The target is inorganic diphosphatase, possibly a single domain of it: MIKNTKEYLNKIVHIEMDRPLGSFHPRYGFRYEINYGFVPNTVSGDGEEIDAYVMGVNEPLEEFDGKCVAIICRSEEDDDKLVVIPEELGDISDEEIIKATYFQEKRYHITINR

The starting design is a 91-residue minibinder: QNLSEAERYEQQARRYEAEDARIRQQFVRALEAAGGSKARQRAARASKKRRSDRVDAKMLVVIRRYEQLEAKGLAGVSEVIRRYELRLLSR

Backbone model:
């Protein structure tokens, strides 16, 4: 059941959003500045379903099929996050990923793997 | 016993962290048992969410009280508090 997140690179993945763009974190109240969700029926090393950011879509989503173009890895925990974009967009720069995810990732030491 | 207030909060935090770990283990087992059934997968996810939300709410209270002690200089950095707070930010 546990999956290696690198297996998703360059593949189309299905994401369900539990934190659509514009929603608020239930405990800390910060606003989600992009669509955020998970890959259903996966298990990461921490026992959670694998998280994913959806970028390149400027509207709230309930679900999305897109291309995984990068993996965000946190040095502090085994909680990789997929970066998923519309297939037709092609790619997205590290700088755009860092900027778009800073609202949630600012407290972590992250690397971007491709 | 003569545990400080900070030590009591850390002990309580460890108990909630252990409960959270049990909930996650049970979720993994429920997904395995679902055998590809989407209805059972959704039920497992809903059950895990309800149980995690309850524990997380209790732990948040502990975290905030501990942070108040830190702000007053009455407690040092706690690994369990810091570790769980990062988890809450991701949920």
């Amino acid at each position: 059941m546990i999956k290696n997140t690198k297996e998703y690179l360059n593949k189309i993945v299905h994401i369900e959003m539990d934190r659509p763009l514009g929603s608020f974190h239930p405990r800390y109240g910060f606003r989600y500045e992009i669509n955020y969700g998970f890959v259903p029926n996966t298990v990461s090393g921490d026992g959670e379903e694998i998280d994913a950011y959806v970028m390149g879509v400027n509207e709230p989503l309930e679900e999305f099929d897109g291309k995984c173009v990068a993996i965000i890895c946190r040095s502090e925990e085994d909680d990789d996050k997929l970066v998923v974009i519309p297939e037709e967009l092609g790619d997205i720069s590290d700088e755009e990923i860092i900027k778009a995810t800073y609202f949630q990732e600012k407290r972590y030491h992250i690397t971007i793997n491709r | 016993q003569n545990l400080s207030e900070a030590e009591r909060y850390e002990q309580q935090a460890r108990r909630y962290e252990a409960e959270d770990a049990r909930i996650r283990q049970q979720f993994v087992r429920a997904l395995e048992a679902a055998g590809g059934s989407k209805a059972r997968q959704r039920a497992a996810r809903a059950s895990k969410k309800r149980r995690s939300d309850r524990v997380d709410a209790k732990m948040l209270v502990v975290i905030r009280r501990y942070e108040q002690l830190e702000a007053k200089g009455l407690a040092g950095v706690s690994e369990v508090i810091r570790r769980y707070e990062l988890r809450l930010l991701s949920r």

The site is made largely of target loops. The binder's first helix and the early part of its second face an acidic stretch holding Asp46, Glu48 and Glu49. The second helix then passes the target's Arg27 and Tyr28, while the end of the third lies against the target's His25, Tyr28, Arg74, Arg107 and Tyr108. All structures and outcomes here come from computed predictions of the interface, not from measurement.

## Trial 1: D53S and S90A

What happens when the binder's Asp53 becomes serine and its Ser90 becomes alanine? Predicted affinity falls sharply. Asp53 makes a salt bridge and a backbone hydrogen bond with the target's Arg27, whereas serine finds no lasting partner. Alanine has no hydroxyl to keep Ser90's hydrogen bonds to the target's Arg74 and Tyr108. Either loss could be responsible.

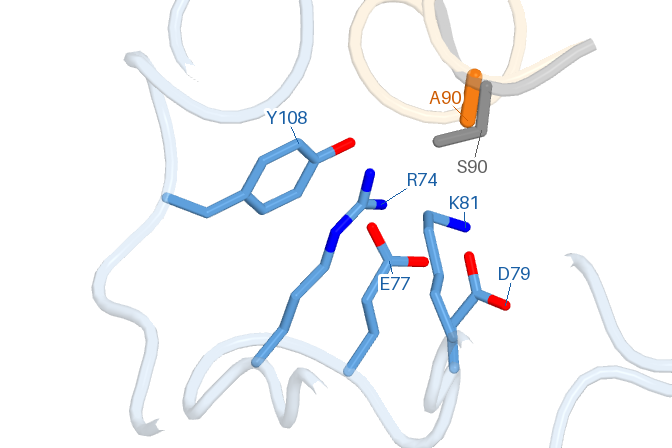
S90A is shown with the old side chain in gray, the new one in orange, and target residues including Arg74, Asp79 and Tyr108 in blue. Dashes in these pictures mark polar contacts in a single prediction; the description keeps to bonds found in a majority of the models.

## Trial 2: R24F and F27Y

How does the first helix fare with R24F and F27Y? The pair scores far below the starting design. The binder's Arg24 hydrogen-bonds to the backbone of target Asp46 and rests on target Glu48, while its Phe27 lies against target Glu49. Removing a positive charge beside these acids is a plausible cost, but the variant cannot be placed reliably, so its contacts are unknown.

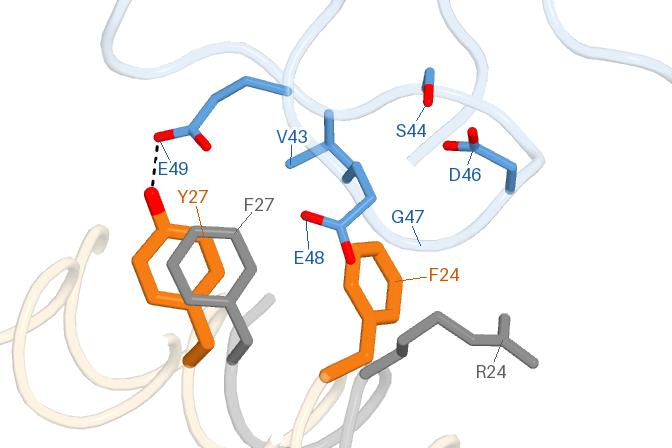
R24F and F27Y are shown with target residues including Asp46, Glu48 and Glu49.

## Trial 3: D53Y

What does tyrosine do in place of the binder's Asp53? The swap is predicted to be very damaging, and the starting design stays. An aromatic ring can stack on arginine, but it cannot reproduce aspartate's salt bridge to the target's Arg27. With no dependable model of the new complex, the missing charge is only a likely explanation.

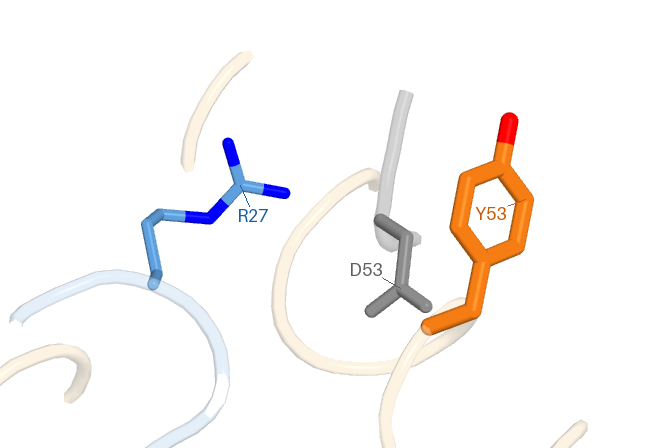
D53Y is shown beside the target's Arg27.

## Trial 4: A57D

One helical turn along, what comes of changing the binder's Ala57 to aspartate? The modelled interface improves, and A57D is carried forward. Alanine only grazes the target's Arg27, whereas aspartate forms a salt bridge with it. The binder's Asp53 keeps its own bridge, though it loses its backbone hydrogen bond, and binder Leu31 settles against target Asn41. Extra negative charge around the arginine probably explains the gain.

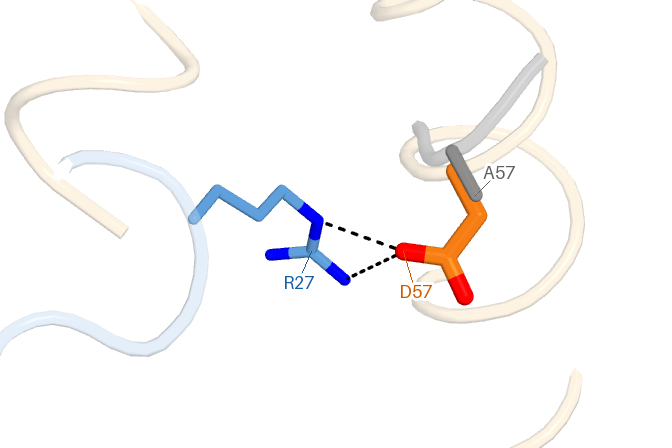
A57D is shown with the target's Arg27.

## Trial 5: D53Y alongside Asp57

With Asp57 now in the binder, how does D53Y turn out? It is predicted to bind far worse than the best design so far. The swap again removes a salt bridge to the target's Arg27 and leaves the binding arrangement uncertain. Apparently the neighbouring acid does not free position 53 to take a bulky, neutral ring.

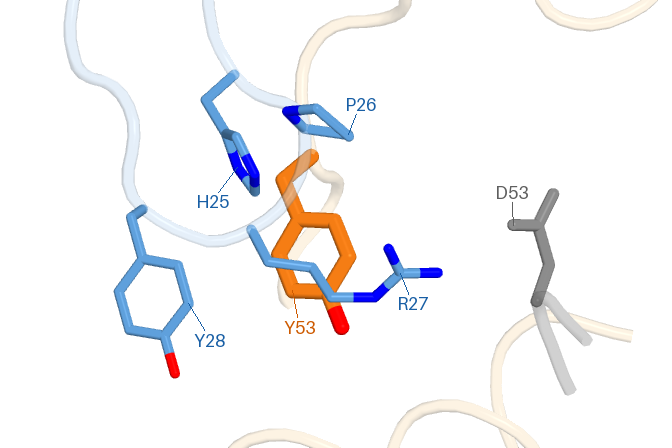
D53Y is laid onto the earlier design's pose, near the target's His25, Pro26, Arg27 and Tyr28.

## Trial 6: L89W

What is the effect of enlarging the binder's Leu89 to tryptophan? The modelled interface deteriorates severely. Leucine fits against the target's Tyr28 and Arg107 and makes a backbone hydrogen bond to its His25. Tryptophan may be too large for that space, although no trustworthy structure of the variant is available to confirm it.

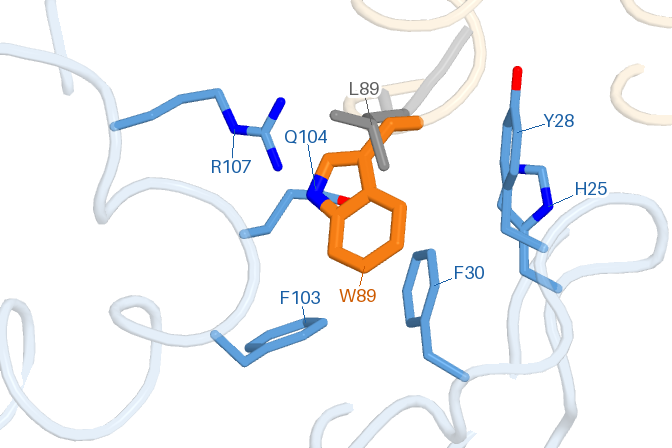
L89W is shown among target residues including His25, Tyr28 and Arg107.

## Trial 7: L31R and L60I

Where do L31R in the first helix and L60I in the second take the design? Predicted affinity rises, and both swaps are kept. The binder's Leu31 simply rests on target Asn41. Arginine hydrogen-bonds to the backbone of the target's Thr42, Gly47 and Glu48 and lies along its Val43 and Glu49. A long, positive hydrogen-bond donor suits this acidic loop.

The binder's Ile60 keeps leucine's contact with target Tyr28 but leaves target Arg27, which gains a salt bridge to binder Asp56. The binder's Gln41 and Arg45 lose their hydrogen bonds to target Asn41. The new arginine's contacts are suggestive, but neither swap is tested alone.

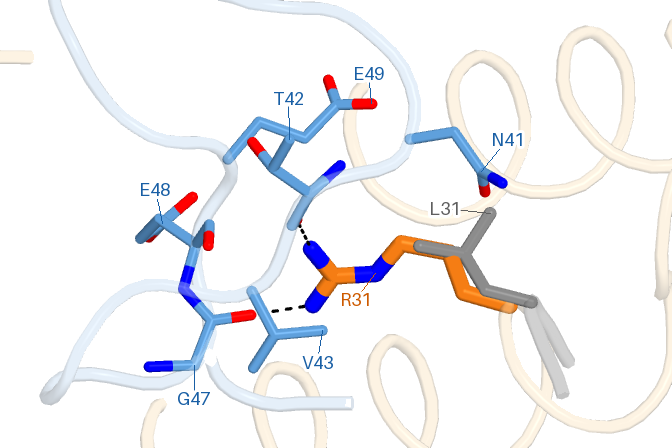
L31R is shown with the target's Asn41, Thr42, Val43, Gly47, Glu48 and Glu49.

## Trial 8: V28Q, D57S and R87L

What follows when V28Q, D57S and R87L are combined? The variant scores far below the best design so far. It puts a polar group where binder Val28 touches the target's Val43 and Gly47, and removes the salt bridges from binder Asp57 to target Arg27 and from binder Arg87 to target Asp46. No clear binding arrangement emerges, and any of these changes could contribute.

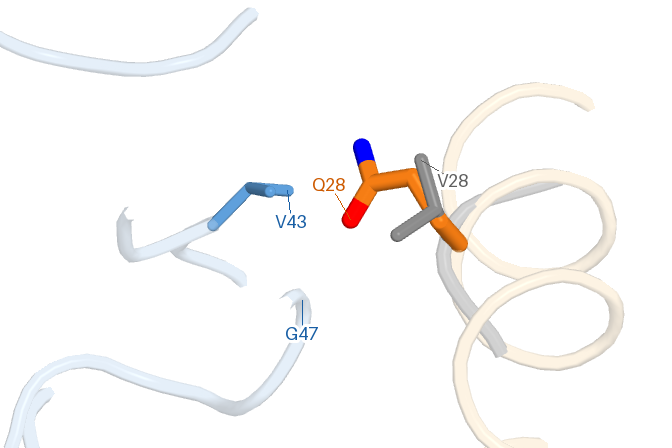
V28Q is overlaid on the earlier design's pose, beside the target's Val43 and Gly47.

## Trial 9: E70Q

What if the binder's Glu70 gives up its charge to become glutamine? The swap is predicted to be tolerated, with essentially no change, and is not adopted. Neither side chain makes a persistent contact with the target, which probably explains the indifference.

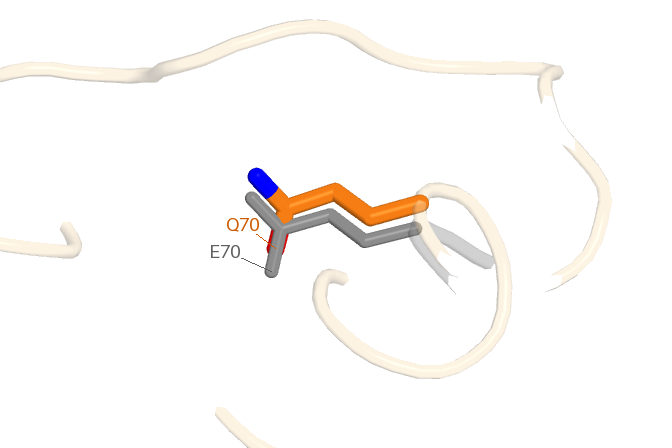
E70Q is shown with no target residue close enough to draw.

## Trial 10: E85L, L86Y and L88I

How does the third helix take E85L, L86Y and L88I? Predicted affinity holds about level, so none is kept. Leu85 leans on the target's Tyr28, which glutamate hardly reaches. Binder Tyr86 retains the contacts with target Arg107 and Tyr108, and binder Ile88 those with target His25 and Tyr28. Elsewhere, binder Asp56 loses its salt bridge to target Arg27, so small gains and losses may cancel.

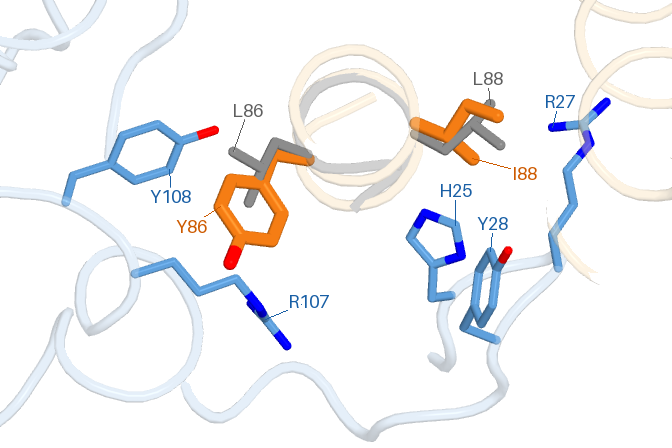
L88I and L86Y are shown with the target's His25, Arg27, Tyr28, Arg107 and Tyr108.

## Trial 11: F27Y, L89R and S90A

What do F27Y, L89R and S90A do together? They are predicted to be highly damaging. The binder's Tyr27 gains a hydrogen bond to target Glu49, but its Arg89 brings a positive charge close to target Arg107, where leucine offers a nonpolar surface. Ala90 loses serine's hydrogen bonds with the target's Tyr36 and Arg74, and binder Arg31 lets go of the backbone of target Thr42 and Gly47. Repulsion and lost hydrogen bonds may both matter.

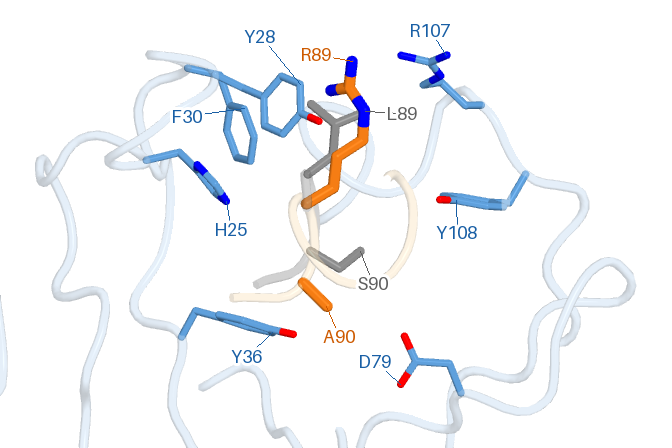
L89R and S90A are shown with target residues including Tyr28, Tyr36, Asp79 and Arg107.

## Trial 12: L74Q

What results from turning Leu74, in a binder loop, into glutamine? The variant scores about the same as the best design so far and does not replace it. Neither residue steadily touches the target, so polarity here seems to matter little.

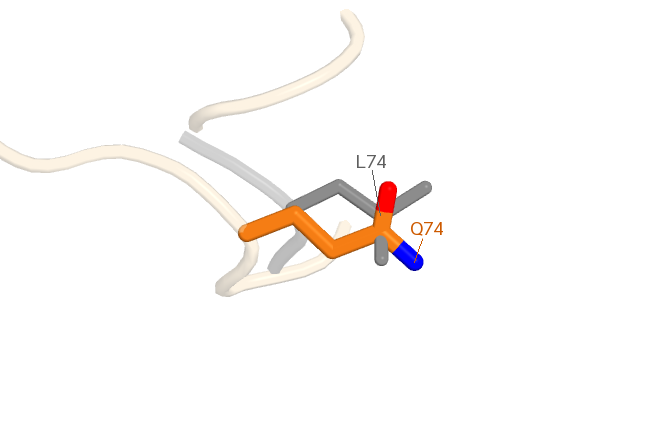
L74Q is shown without target residues, as none lies near enough.

## Trial 13: D56Y, L74Q and L86W

And if L74Q comes with D56Y and L86W? This design is predicted to bind better, and all three swaps are carried forward. Binder Tyr56 gives up aspartate's salt bridge but still lies against target Arg27, a reasonable partner for an aromatic ring. Binder Trp86 offers the target's Arg107 and Tyr108 a broader surface than leucine and regains a backbone hydrogen bond to Tyr108.

Elsewhere, binder Arg42 pairs with target Glu16 and binder Glu85 makes a backbone hydrogen bond to target Tyr28, though binder Asp20 nears the like-charged target Glu48. Since L74Q alone changes little, the gain probably comes from one or both aromatic swaps.

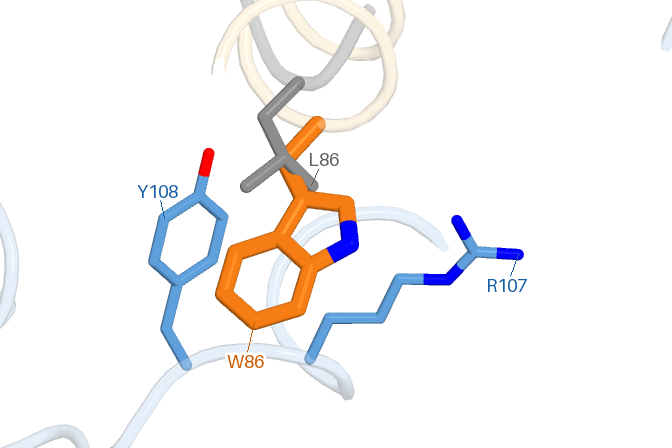
L86W is shown beside the target's Arg107 and Tyr108.

## Trial 14: R91K

How does lysine compare with the binder's terminal Arg91? Predicted affinity is about unchanged, and arginine stays. Arginine forms salt bridges with the target's Glu48, Asp51 and Asp79 but sits near its positive Lys81. Lysine pairs with target Asp46 and Glu48 and keeps the backbone hydrogen bonds to target Arg19 and Arg27. Either positive side chain seems able to find acidic partners.

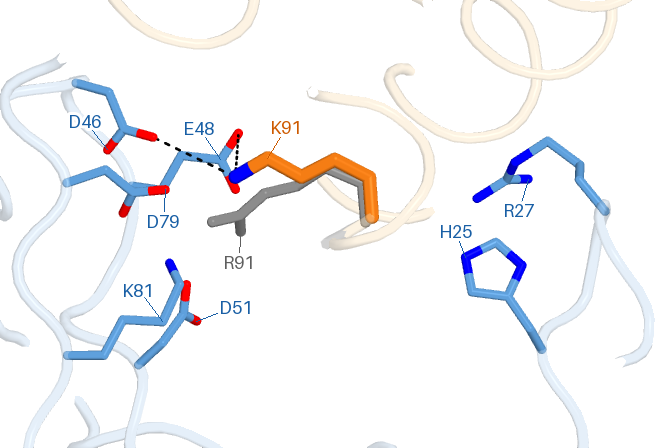
R91K is shown among target residues including Asp46, Glu48, Asp51, Asp79 and Lys81.

## Trial 15: K48R

What about the reverse exchange, K48R, in the second helix? Predicted affinity falls. The binder's Lys48 forms a salt bridge with the target's Glu48, which arginine only brushes. Binder Arg31 also loses its hydrogen bond to that glutamate's backbone, and binder Ser90 its bond to target Arg74. The charge is the same, so side-chain shape probably makes the difference.

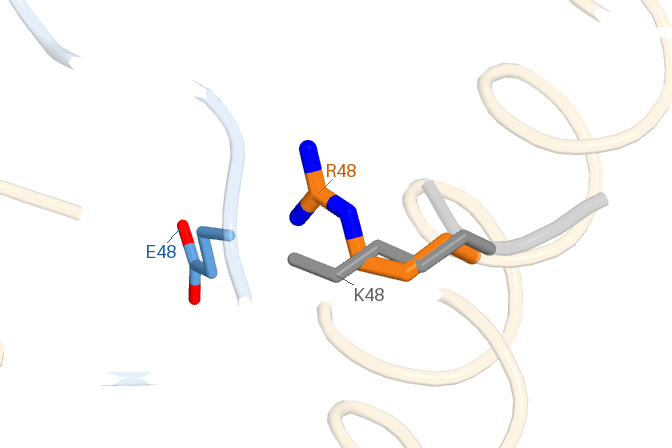
K48R is shown next to the target's Glu48.

## Trial 16: R31M and Y56F

How does the design respond to R31M with Y56F? The modelled interface deteriorates greatly. Methionine touches the target's Met1, Asn41 and Val43 but cannot supply arginine's hydrogen bonds to the loop backbone. Phenylalanine, like tyrosine, rests on target Arg27. The binder's Arg42, Glu85 and Arg87 also lose polar contacts. The missing arginine is a plausible cause, but its effect cannot be separated from that of the missing hydroxyl.

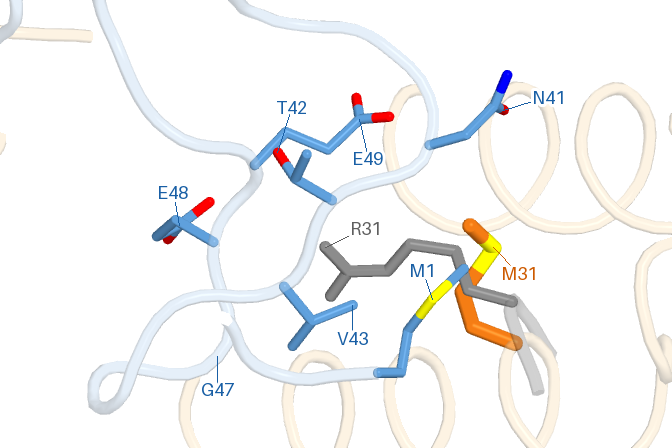
R31M is shown with target residues including Met1, Asn41, Thr42, Val43 and Gly47.

## Trial 17: K48R, R87L and L89K

What is the result of joining K48R with R87L and L89K? The variant is predicted to bind far worse. K48R is already unfavorable alone, R87L removes salt bridges to the target's Asp46 and Glu48, and L89K may put a positive charge beside target Arg107. These are inferences from the old contacts, because the new complex cannot be modelled with confidence.

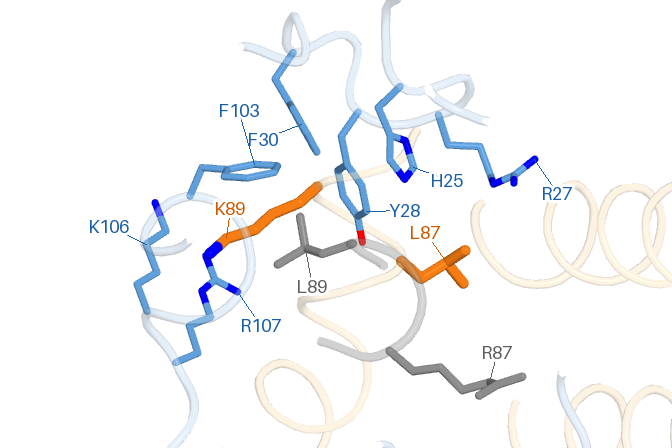
L89K and R87L are laid onto the earlier design's pose, near target residues including His25, Tyr28 and Arg107.

## The final design and its lessons

The best design overall comes from trial 13. It carries L31R, D56Y, A57D, L60I, L74Q and L86W, has a confidently modelled interface, and is predicted to bind far better than the start.

Its sequence is: QNLSEAERYEQQARRYEAEDARIRQQFVRAREAAGGSKARQRAARASKKRRSDRVYDKMIVVIRRYEQLEAKGQAGVSEVIRRYEWRLLSR

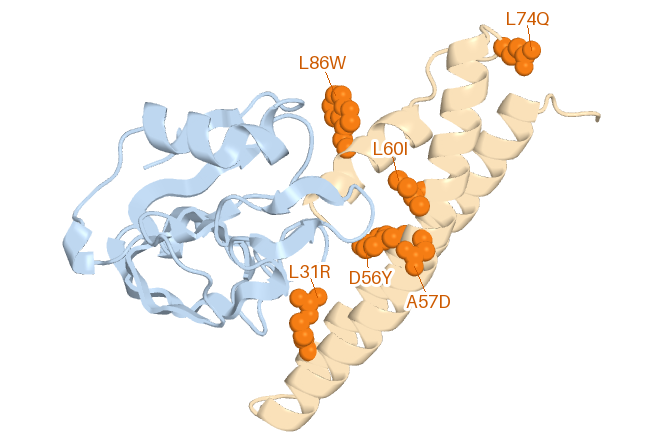
The whole final complex is shown with the target in pale blue, the binder in pale orange, and side chains that differ from the start as orange spheres.

Along the target's acidic loop, the predictions favor positive hydrogen-bond donors: the binder's Arg31 and Arg24 against the backbone, and its Lys48 and Arg87 against the acids. Only Lys48 is tested alone, and there lysine is preferred to arginine. Around the target's Arg27, they favor aspartates at binder positions 53 and 57, each supported by a single swap, with binder Tyr56 and Ile60 packed nearby.

Against the target's Tyr28, Arg107 and Tyr108, the favored binder offers hydrophobic side chains, with tryptophan at 86 and leucine at 88 and 89, while its Ser90 hydrogen-bonds to target Arg74. Binder position 91 accepts arginine or lysine, and positions 70 and 74, away from the interface, tolerate glutamine.

The predictions argue against tyrosine at binder position 53 and tryptophan at 89. With less certainty, because those swaps come in groups, they also argue against a positive charge at 89, alanine at 90, and nonpolar replacements for the arginines that face the acidic loop.